An antibody Fv against a bacterial thioesterase domain-containing protein

The starting design is an antibody Fv that sits across the β-strands of a bacterial thioesterase domain-containing protein. Every structure and every gain or loss in binding described here comes from computation, not experiment.

Target: MYSQAPINRFFQPKLSVSKGFAELTIEIRNDFHHAAGAAHGAVYFKAVDDAAFFAANSLEPDFFVLTSSITIFFLRPIQSGTLIAKGKVVQNSKTLIIAESNLFDNRGKEIGRGIGSFAKSKIRLTPEIGYFAPTNEQKEL

Starting design: VH: QVQLVQSGAEVKKPGASVKVSCKAFGYTFTNSLIHWVRQAPGQGLEWVGWIIPDSGITNYAQKFQGRVTMTRDTSISTAYMELSRLRSDDTAVYYCARQNKGTGWLDIWGQGTMVTVSS VL: DIQMTQSPSSVSASVGDRVTIACRASESVSEVLNWYQQRPGKAPQLLIYAADDLHSGVPSRFSGSGSGTDFTLTINSLQPEDFATYYCQQNFSFLLTFGGGTKLEIK

In silico complex, binder last:
């Protein structure tokens, strides 16, 4: 599902999700660079948003969360190697989830960070939006 | 000159509320986070929460959930912290501090606002 | 929450002494660890950021070191104006936590 989304064919991220946490890696390529030869801020936004979003969405198994806002800090450039994003939920309320992301380069240096707010929605996670419900085996319990 | 200027000292009775202001000068107010940190007399620094001035989104330390409200008015570059249902152990100096988006550090602190809660 | 443990809680030293203050995080904060100086009656002031980078205007007798969980602040030639309380603070998370402080008393 995640890797098949059209935008993810370009970024080729690898994603791992657990309850309230997500880790995402992106290999930095030359076609991610801006004119000065480092990864464009769009790559930072992608990594921050996805890591925070999937951390937040891991707490809502039946419903899609909607990104309400992202605040991002650009701390250091990255030119090549692996971008590692770590997302963590820091607040879970009735209508809103707050999650943060830290971005690292392959040396372990923090290159960026962000805070996302995610609205809990009534939109069910269904195959039409790229999510598949539990199988009938689970229903037979 | 970049600075944060806070409202003056307050004396309150238990059960009341206090609202402290923090006005930003010399930088783009929405280009940072504002943190609130308190210090009881003779004690260390204790984080209260943050606000994102642009969106108004907040996050509070668990200890203060349900009693603290952080707001802002971007038209006058001012952040606010309101603490309700005051008790004597809320007596402290309350600081605002900015976390600059470009550096990521708390580089500018307000002068502090003494809040005294006594019967 | 990331807990910050600071030691010692106080230290008495003479002008010219070398003083070392320790800070330990309950989990890795990478290098995202700051030190603040707070003089009596004043707001905290940033002293060192990113574990070992001196903030603008800070004298070179101050230095920081460490990464991960273990950090130190060193004052190499203690001056009378260094009488203050020193705090470490992790900035790895937006949920900030401070060490308990180290009060430096000059004899």
């Amino acid at each position: 599902m995640y890797s098949q989304a059209p935008i993810n064919r370009f970024f080729q991220p690898k994603l791992s999700v657990s309850k309230g946490f997500a880790e995402l890696t992106i290999e930095i390529r030359n076609d991610f660079h801006h004119a000065a030869g480092a990864a464009h801020g769009a790559v930072y936004f992608k990594a921050v948003d996805d890591a925070a979003f999937f951390a937040a969405n891991s707490l809502e198994p039946d419903f899609f969360v909607l990104t309400s806002s992202i605040t991002i800090f650009f701390l250091r450039p990255i030119q090549s190697g692996t971008l590692i994003a770590k997302g963590k939920v820091v607040q879970n309320s009735k209508t809103l989830i707050i999650a943060e992301s830290n971005l690292f380069d392959n040396r372990g240096k923090e290159i960026g960070r962000g805070i996302g707010s995610f609205a809990k929605s009534k939109i069910r996670l269904t195959p039409e939006i790229g999510y598949f419900a539990p199988t009938n085996e689970q229903k037979e319990l | 000159q970049v600075q944060l200027v806070q409202s003056g000292a307050e004396v309150k009775k238990p059960g009341a509320s206090v609202k402290v202001s923090c006005k930003a000068f010399g930088y783009t107010f929405t280009n940072s986070l504002i943190h609130w940190v308190r210090q009881a007399p003779g004690q260390g620094l204790e984080w209260v929460g943050w606000i994102i001035p642009d969106s108004g989104i907040t996050n509070y330390a668990q200890k203060f959930q349900g009693r603290v409200t952080m707001t802002r008015d971007t038209s006058i570059s001012t952040a606010y912290m309101e603490l309700s249902r005051l008790r004597s152990d809320d007596t402290a100096v309350y600081y605002c501090a900015r976390q600059n988006k470009g550096t990521g550090w708390l580089d500018i602190w307000g002068q502090g606002t003494m809040v005294t809660v006594s019967s | 929450d990331i807990q910050m443990t600071q030691s010692p809680s106080s230290v008495s030293a003479s002008v010219g002494d070398r003083v070392t203050i320790a800070c330990r995080a309950s989990e890795s904060v990478s290098e995202v660890l700051n030190w603040y100086q707070q003089r009596p009656g004043k707001a905290p002031q940033l002293l060192i950021y990113a574990a070992d980078d001196l903030h603008s205007g800070v004298p070179s007798r101050f230095s920081g070191s460490g990464s991960g969980t273990d950090f130190t602040l060193t004052i190499n030639s203690l001056q009378p104006e260094d009488f203050a309380t020193y705090y470490c603070q992790q900035n790895f998370s937006f949920l900030l936590t401070f060490g308990g402080g180290t009060k430096l008393e000059i004899k």

Antibody residues are marked HC for the heavy chain or LC for the light chain, and unmarked residues belong to the target. Numbering runs sequentially along each chain and follows no antibody scheme.

HC L33, HC Q99 and HC K101 gather around target F73, while HC W50 lies against I98 and I115. In CDR-L3, LC F94 contacts F73, E100, R113, G114 and I115, and LC L95 rests on V90. The same loop makes hydrogen bonds to E100, N102 and R113. In CDR-L1, LC E31 forms salt bridges with R76 and K109.

The first mutant is HC Q99Y + HC G102D, both in CDR-H3. The glutamine lies against F73, and the glycine only grazes F74 and L75. The pair ranks better than the start and becomes the current lead. The tyrosine keeps the F73 contact and adds a hydrogen bond to R113, while the aspartate just brushes L75. Elsewhere, LC E27 gains a salt bridge to K88 and LC E31 loses its bridge to R76. Either the new hydrogen bond or a loop stiffened by the loss of glycine could help, but this mutant cannot separate them.

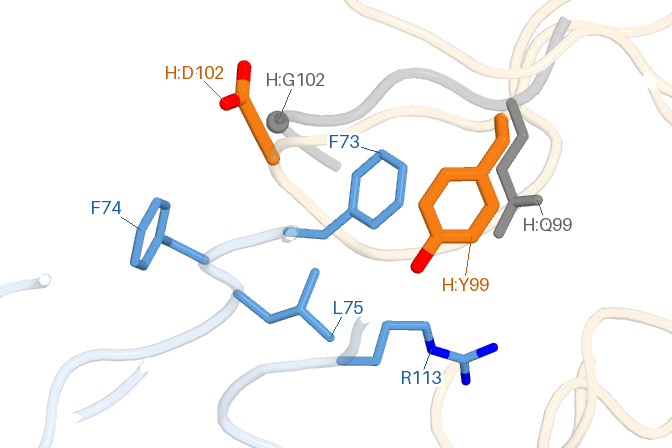
HC Q99Y + HC G102D with target F73, F74, L75 and R113, showing old side chains in gray, new ones in orange and target residues in blue. Dashes in these pictures mark polar contacts in a single prediction; a bond that most other predictions lack is treated as absent in the text.

LC F92L changes a CDR-L3 residue whose ring leans on F104 and whose backbone bonds to N102. It ranks better and is carried forward. Leucine preserves both interactions and also fits against N102, although HC L33 loses contact with F73 and I115. A smaller, branched hydrocarbon probably suits this spot more closely than a flat ring.

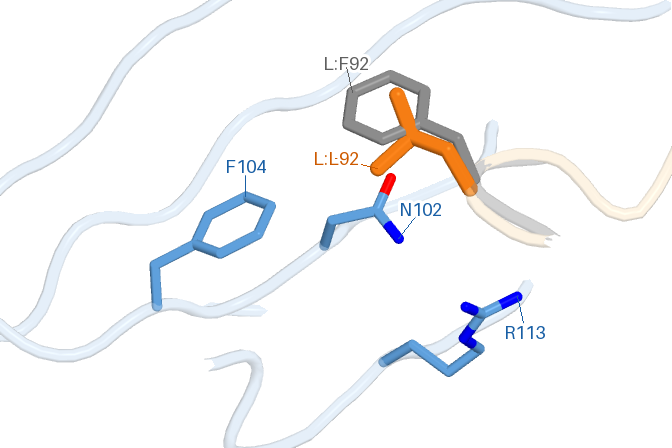
LC F92L beside target N102, F104 and R113.

LC L92E puts a carboxylate where that leucine meets N102 and F104. The mutant ranks far worse, so leucine stays. No reliable arrangement of the complex is predicted, leaving no contacts to inspect. A plausible cost is stripping water from a charged group beside the nonpolar F104 ring.

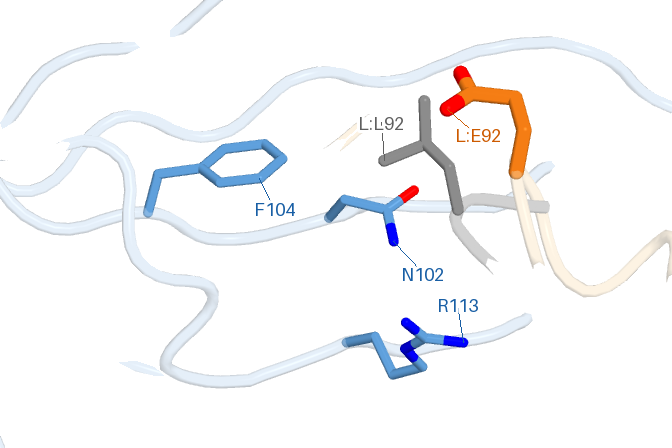
LC L92E with target N102, F104 and R113.

In LC D53E + LC L92F, a CDR-L2 aspartate at the fringe of R76 is lengthened, and the leucine against N102 and F104 returns to phenylalanine. This combination ranks worse than the current lead. The glutamate finds no lasting partner, and the phenylalanine keeps the backbone bond to N102 but loses the close fit against it. HC Y99 also loses its bond to R113. The result agrees with the earlier preference for leucine, though LC D53E may contribute.

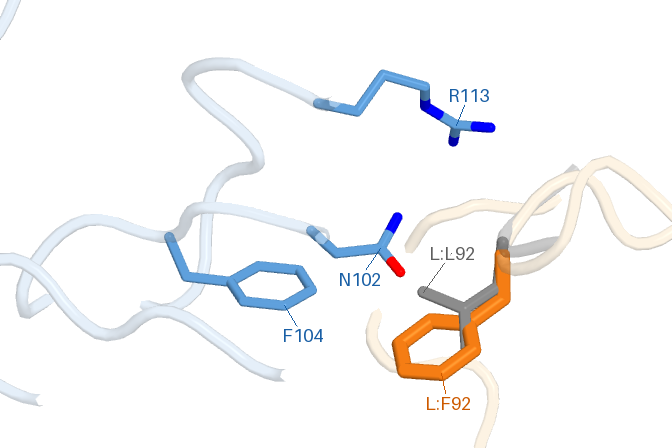
LC L92F near target N102, F104 and R113.

HC N59Y + LC L92D alters a CDR-H2 asparagine that contacts Q91, along with the same leucine beside N102 and F104. The ranking is far worse, and the antibody cannot be placed on the target with confidence. The tyrosine's share is unknown, but the resemblance to LC L92E suggests that an acid is poorly tolerated at LC 92.

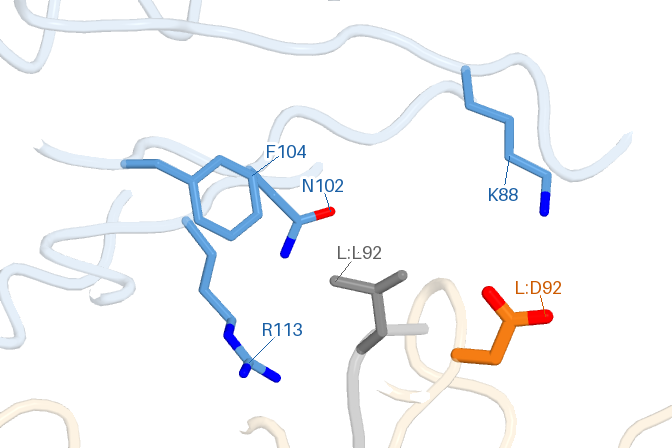
LC L92D among target K88, N102, F104 and R113.

HC D102Q exchanges the aspartate that brushes L75 for a longer, neutral amide. The ranking is essentially unchanged, and the current lead keeps aspartate. Glutamine makes only glancing contact with F74 and L75, so negative charge appears unnecessary here.

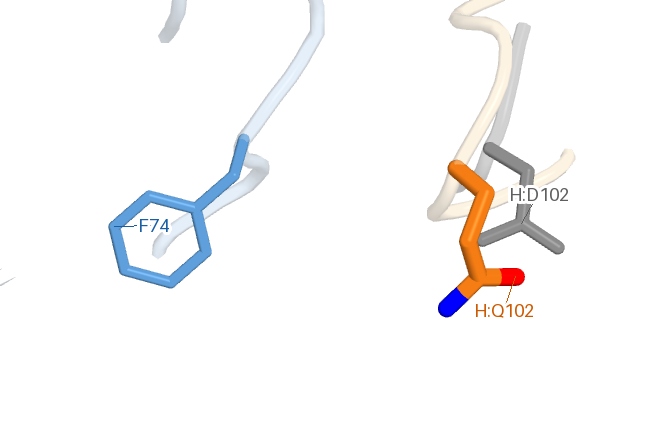
HC D102Q next to target F74.

HC Y99Q restores the starting residue in place of the tyrosine that contacts F73 and bonds to R113. This mutant ranks better and becomes the current lead. Glutamine holds F73 without the hydrogen bond, while HC L33 regains F73 and LC F94 regains G114. The slimmer side chain may let its neighbors settle, outweighing the lost bond. By inference, the first mutant's advantage comes from HC G102D, perhaps through the removal of a flexible glycine, since glutamine serves about as well at HC 102.

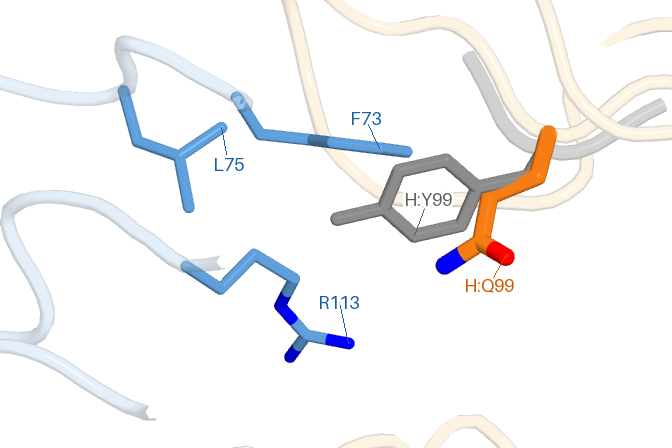
HC Y99Q with target F73, L75 and R113.

LC S30I enlarges a CDR-L1 serine that scarcely reaches F104. It ranks far worse and is set aside. Isoleucine does make nonpolar contact with F104, but LC E31 no longer lies snugly against K109, and HC I52 loses a contact with I115. The branched side chain may shift the antibody's seating, gaining one local contact at the expense of the wider fit.

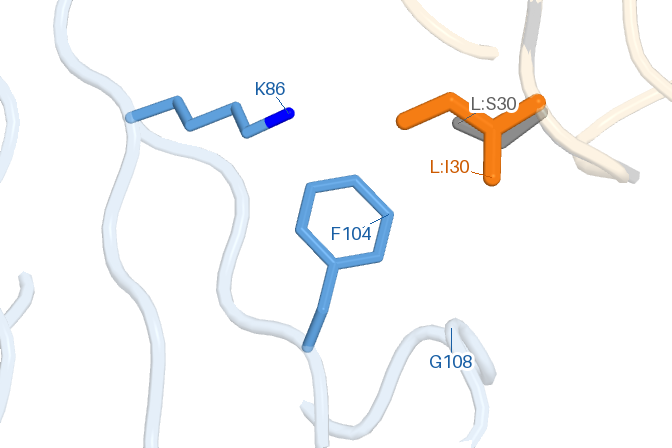
LC S30I beside target K86, F104 and G108.

LC F94Y adds a hydroxyl to the ring surrounded by F73, E100, R113, G114 and I115. The result ranks far worse, and no dependable model of the complex emerges. The likely explanation is that so enclosed a site offers the hydroxyl neither room nor a well-placed hydrogen-bond partner.

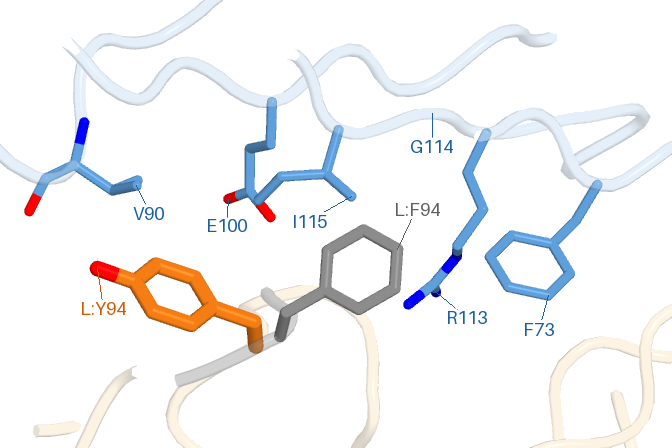
LC F94Y among target F73, V90, E100, R113, G114 and I115.

HC W50L shrinks the CDR-H2 tryptophan that covers I98 and I115. Mutant and current lead rank about level, and tryptophan is retained. Leucine has no persistent target contact and HC I52 loses I115, while HC K101 picks up T71. That gain may compensate, or the tryptophan may contribute less than its size suggests.

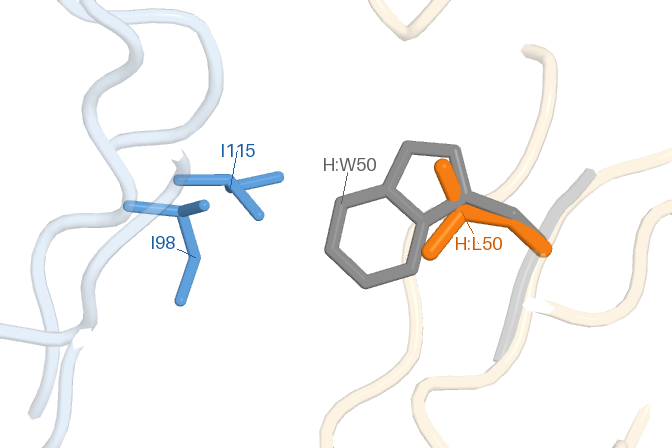
HC W50L with target I98 and I115.

HC I57V shortens a CDR-H2 side chain that now only skims S69, I98 and S117. It makes no appreciable difference to the ranking and is not adopted. Valine settles against S117, a contact that seems to be worth little.

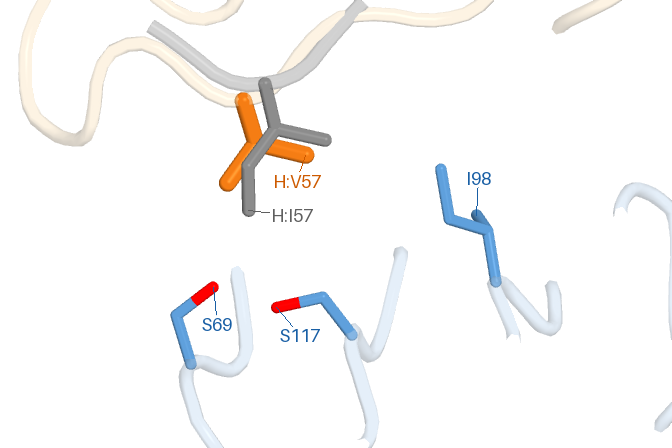
HC I57V near target S69, I98 and S117.

HC K101N replaces a CDR-H3 lysine lying against F73. Here the mutant ranks worse. Asparagine also contacts F73, so the contacts do not explain the drop. Lysine's long hydrocarbon stem or its positive charge, either of which can interact favorably with an aromatic ring, may be what is missed.

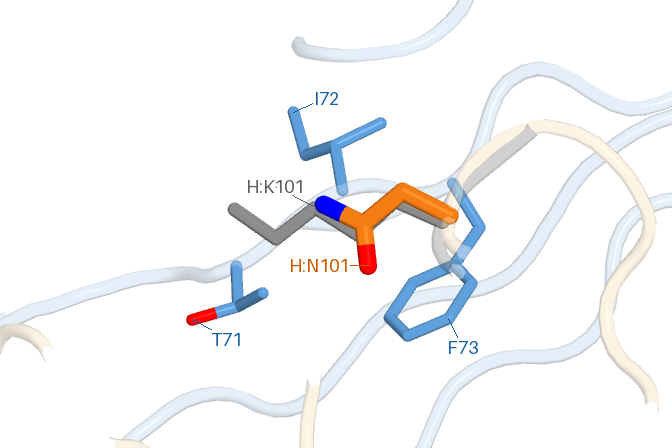
HC K101N beside target T71, I72 and F73.

HC I57T places a small polar residue where isoleucine loosely borders S69, I98 and S117. The two rank much alike, and isoleucine remains. Threonine stays at the margin of I98 and S117, suggesting that this position need not be strongly hydrophobic.

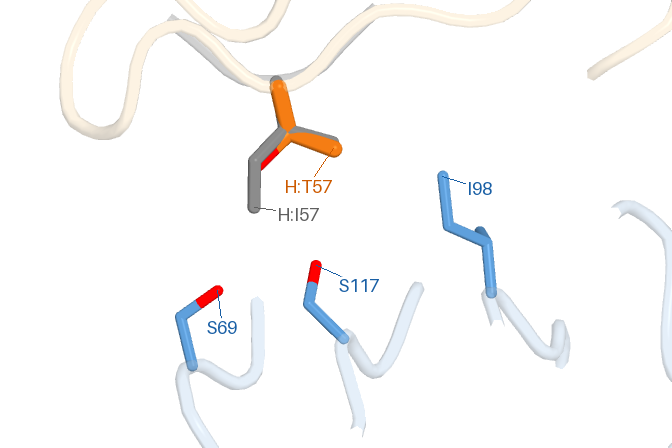
HC I57T with target S69, I98 and S117.

HC I57E + HC N100G changes that same peripheral isoleucine and a CDR-H3 asparagine in slight contact with F73. Together they rank far worse. Glutamate forms hydrogen bonds to S69 and S117 and glycine remains at the edge of F73, but HC W50 loses I98 and HC I52 loses I115. The new bonds may not repay the cost of desolvating a charge, or glycine may loosen CDR-H3. Neither mutation can be singled out.

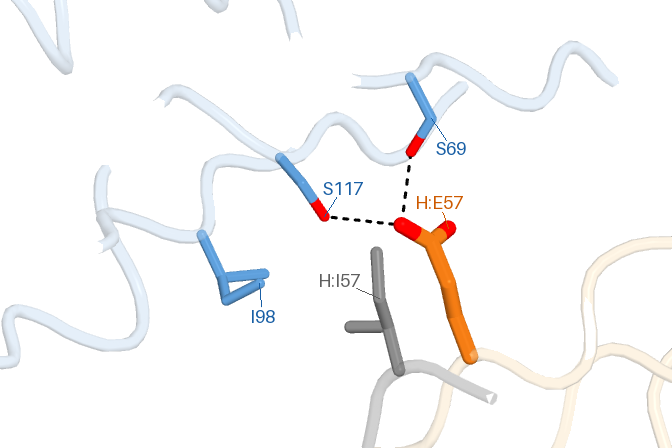
HC I57E beside target S69, I98 and S117.

HC G104L + LC N91A adds bulk at a CDR-H3 glycine that grazes F73 and L75, and trims a CDR-L3 asparagine whose backbone bonds to R113. Against the current lead, the pair ranks far worse. Leucine reaches L75 and R113, and alanine preserves the backbone bond. However, close contact is lost between LC V32 and E110, LC L92 and N102, and LC F94 and G114. The leucine may wedge the light chain away, though the asparagine side chain could also be needed to support its loop.

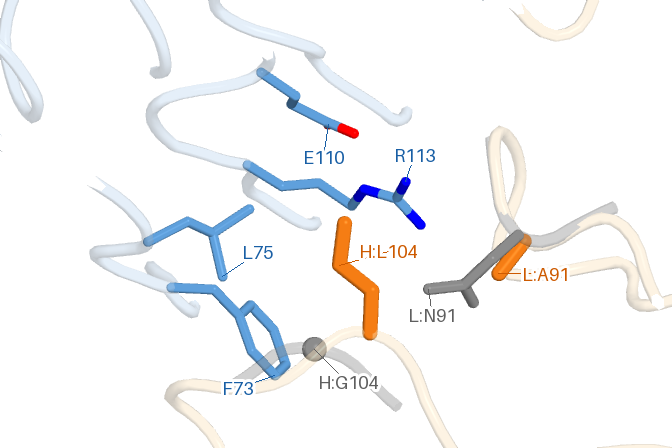
HC G104L + LC N91A with target F73, L75, E110 and R113.

HC K101V + LC N91Y replaces the lysine on F73 and the asparagine bonded through its backbone to R113. This mutant ranks worse. Valine still meets F73 and tyrosine keeps the bond, so the contacts offer no clear cause. Losing lysine may account for it, as with HC K101N, but the tyrosine's effect is not isolated.

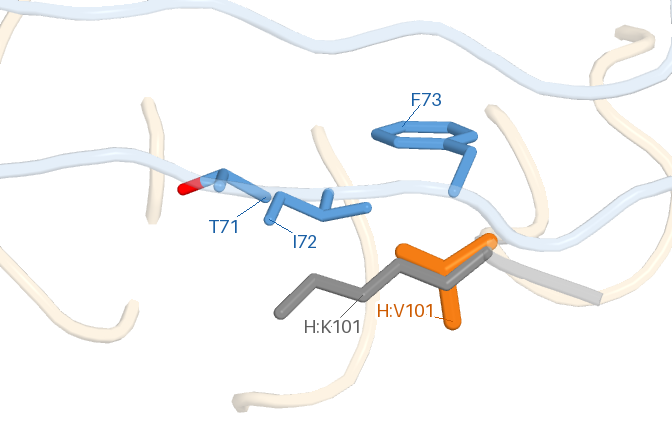
HC K101V near target T71, I72 and F73.

The best design of the series carries HC G102D + LC F92L, with HC Q99 as in the starting sequence. It ranks far better than the start, and its interface is predicted with confidence.

Final design: VH: QVQLVQSGAEVKKPGASVKVSCKAFGYTFTNSLIHWVRQAPGQGLEWVGWIIPDSGITNYAQKFQGRVTMTRDTSISTAYMELSRLRSDDTAVYYCARQNKDTGWLDIWGQGTMVTVSS VL: DIQMTQSPSSVSASVGDRVTIACRASESVSEVLNWYQQRPGKAPQLLIYAADDLHSGVPSRFSGSGSGTDFTLTINSLQPEDFATYYCQQNLSFLLTFGGGTKLEIK

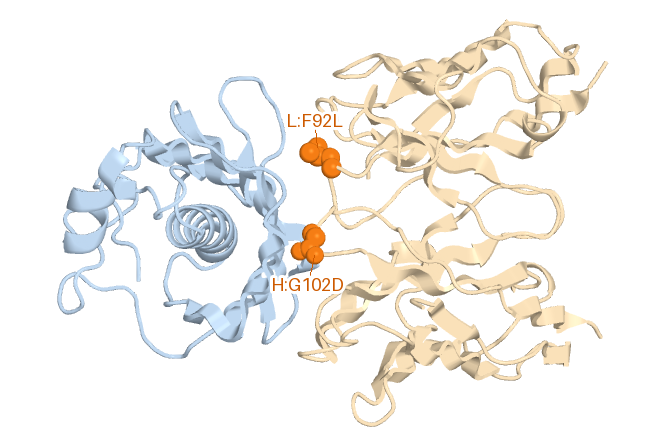
The whole final complex, with the target in pale blue, the antibody in pale orange and the side chains that differ from the start as orange spheres.

Against this target, the predictions favor a CDR-L3 fitted closely to the strands and hydrogen-bonded to E100, N102 and R113. They prefer phenylalanine to tyrosine at LC 94, and leucine to phenylalanine or an acid at LC 92, beside N102 and F104. Around target F73, they favor glutamine over tyrosine at HC 99 and the long, basic lysine at HC 101. Aspartate and glutamine do equally well at HC 102, both probably better than glycine. CDR-H2 allows some freedom, accepting leucine at HC 50 and valine or threonine at HC 57.

The predictions argue against replacing the small LC S30 with isoleucine. On the weaker evidence of paired mutations, they also favor keeping HC N100, HC G104 and LC N91 and avoiding glutamate at HC 57. On this surface, an added contact or hydrogen bond is not expected to improve binding if it disturbs the fit of the surrounding loops.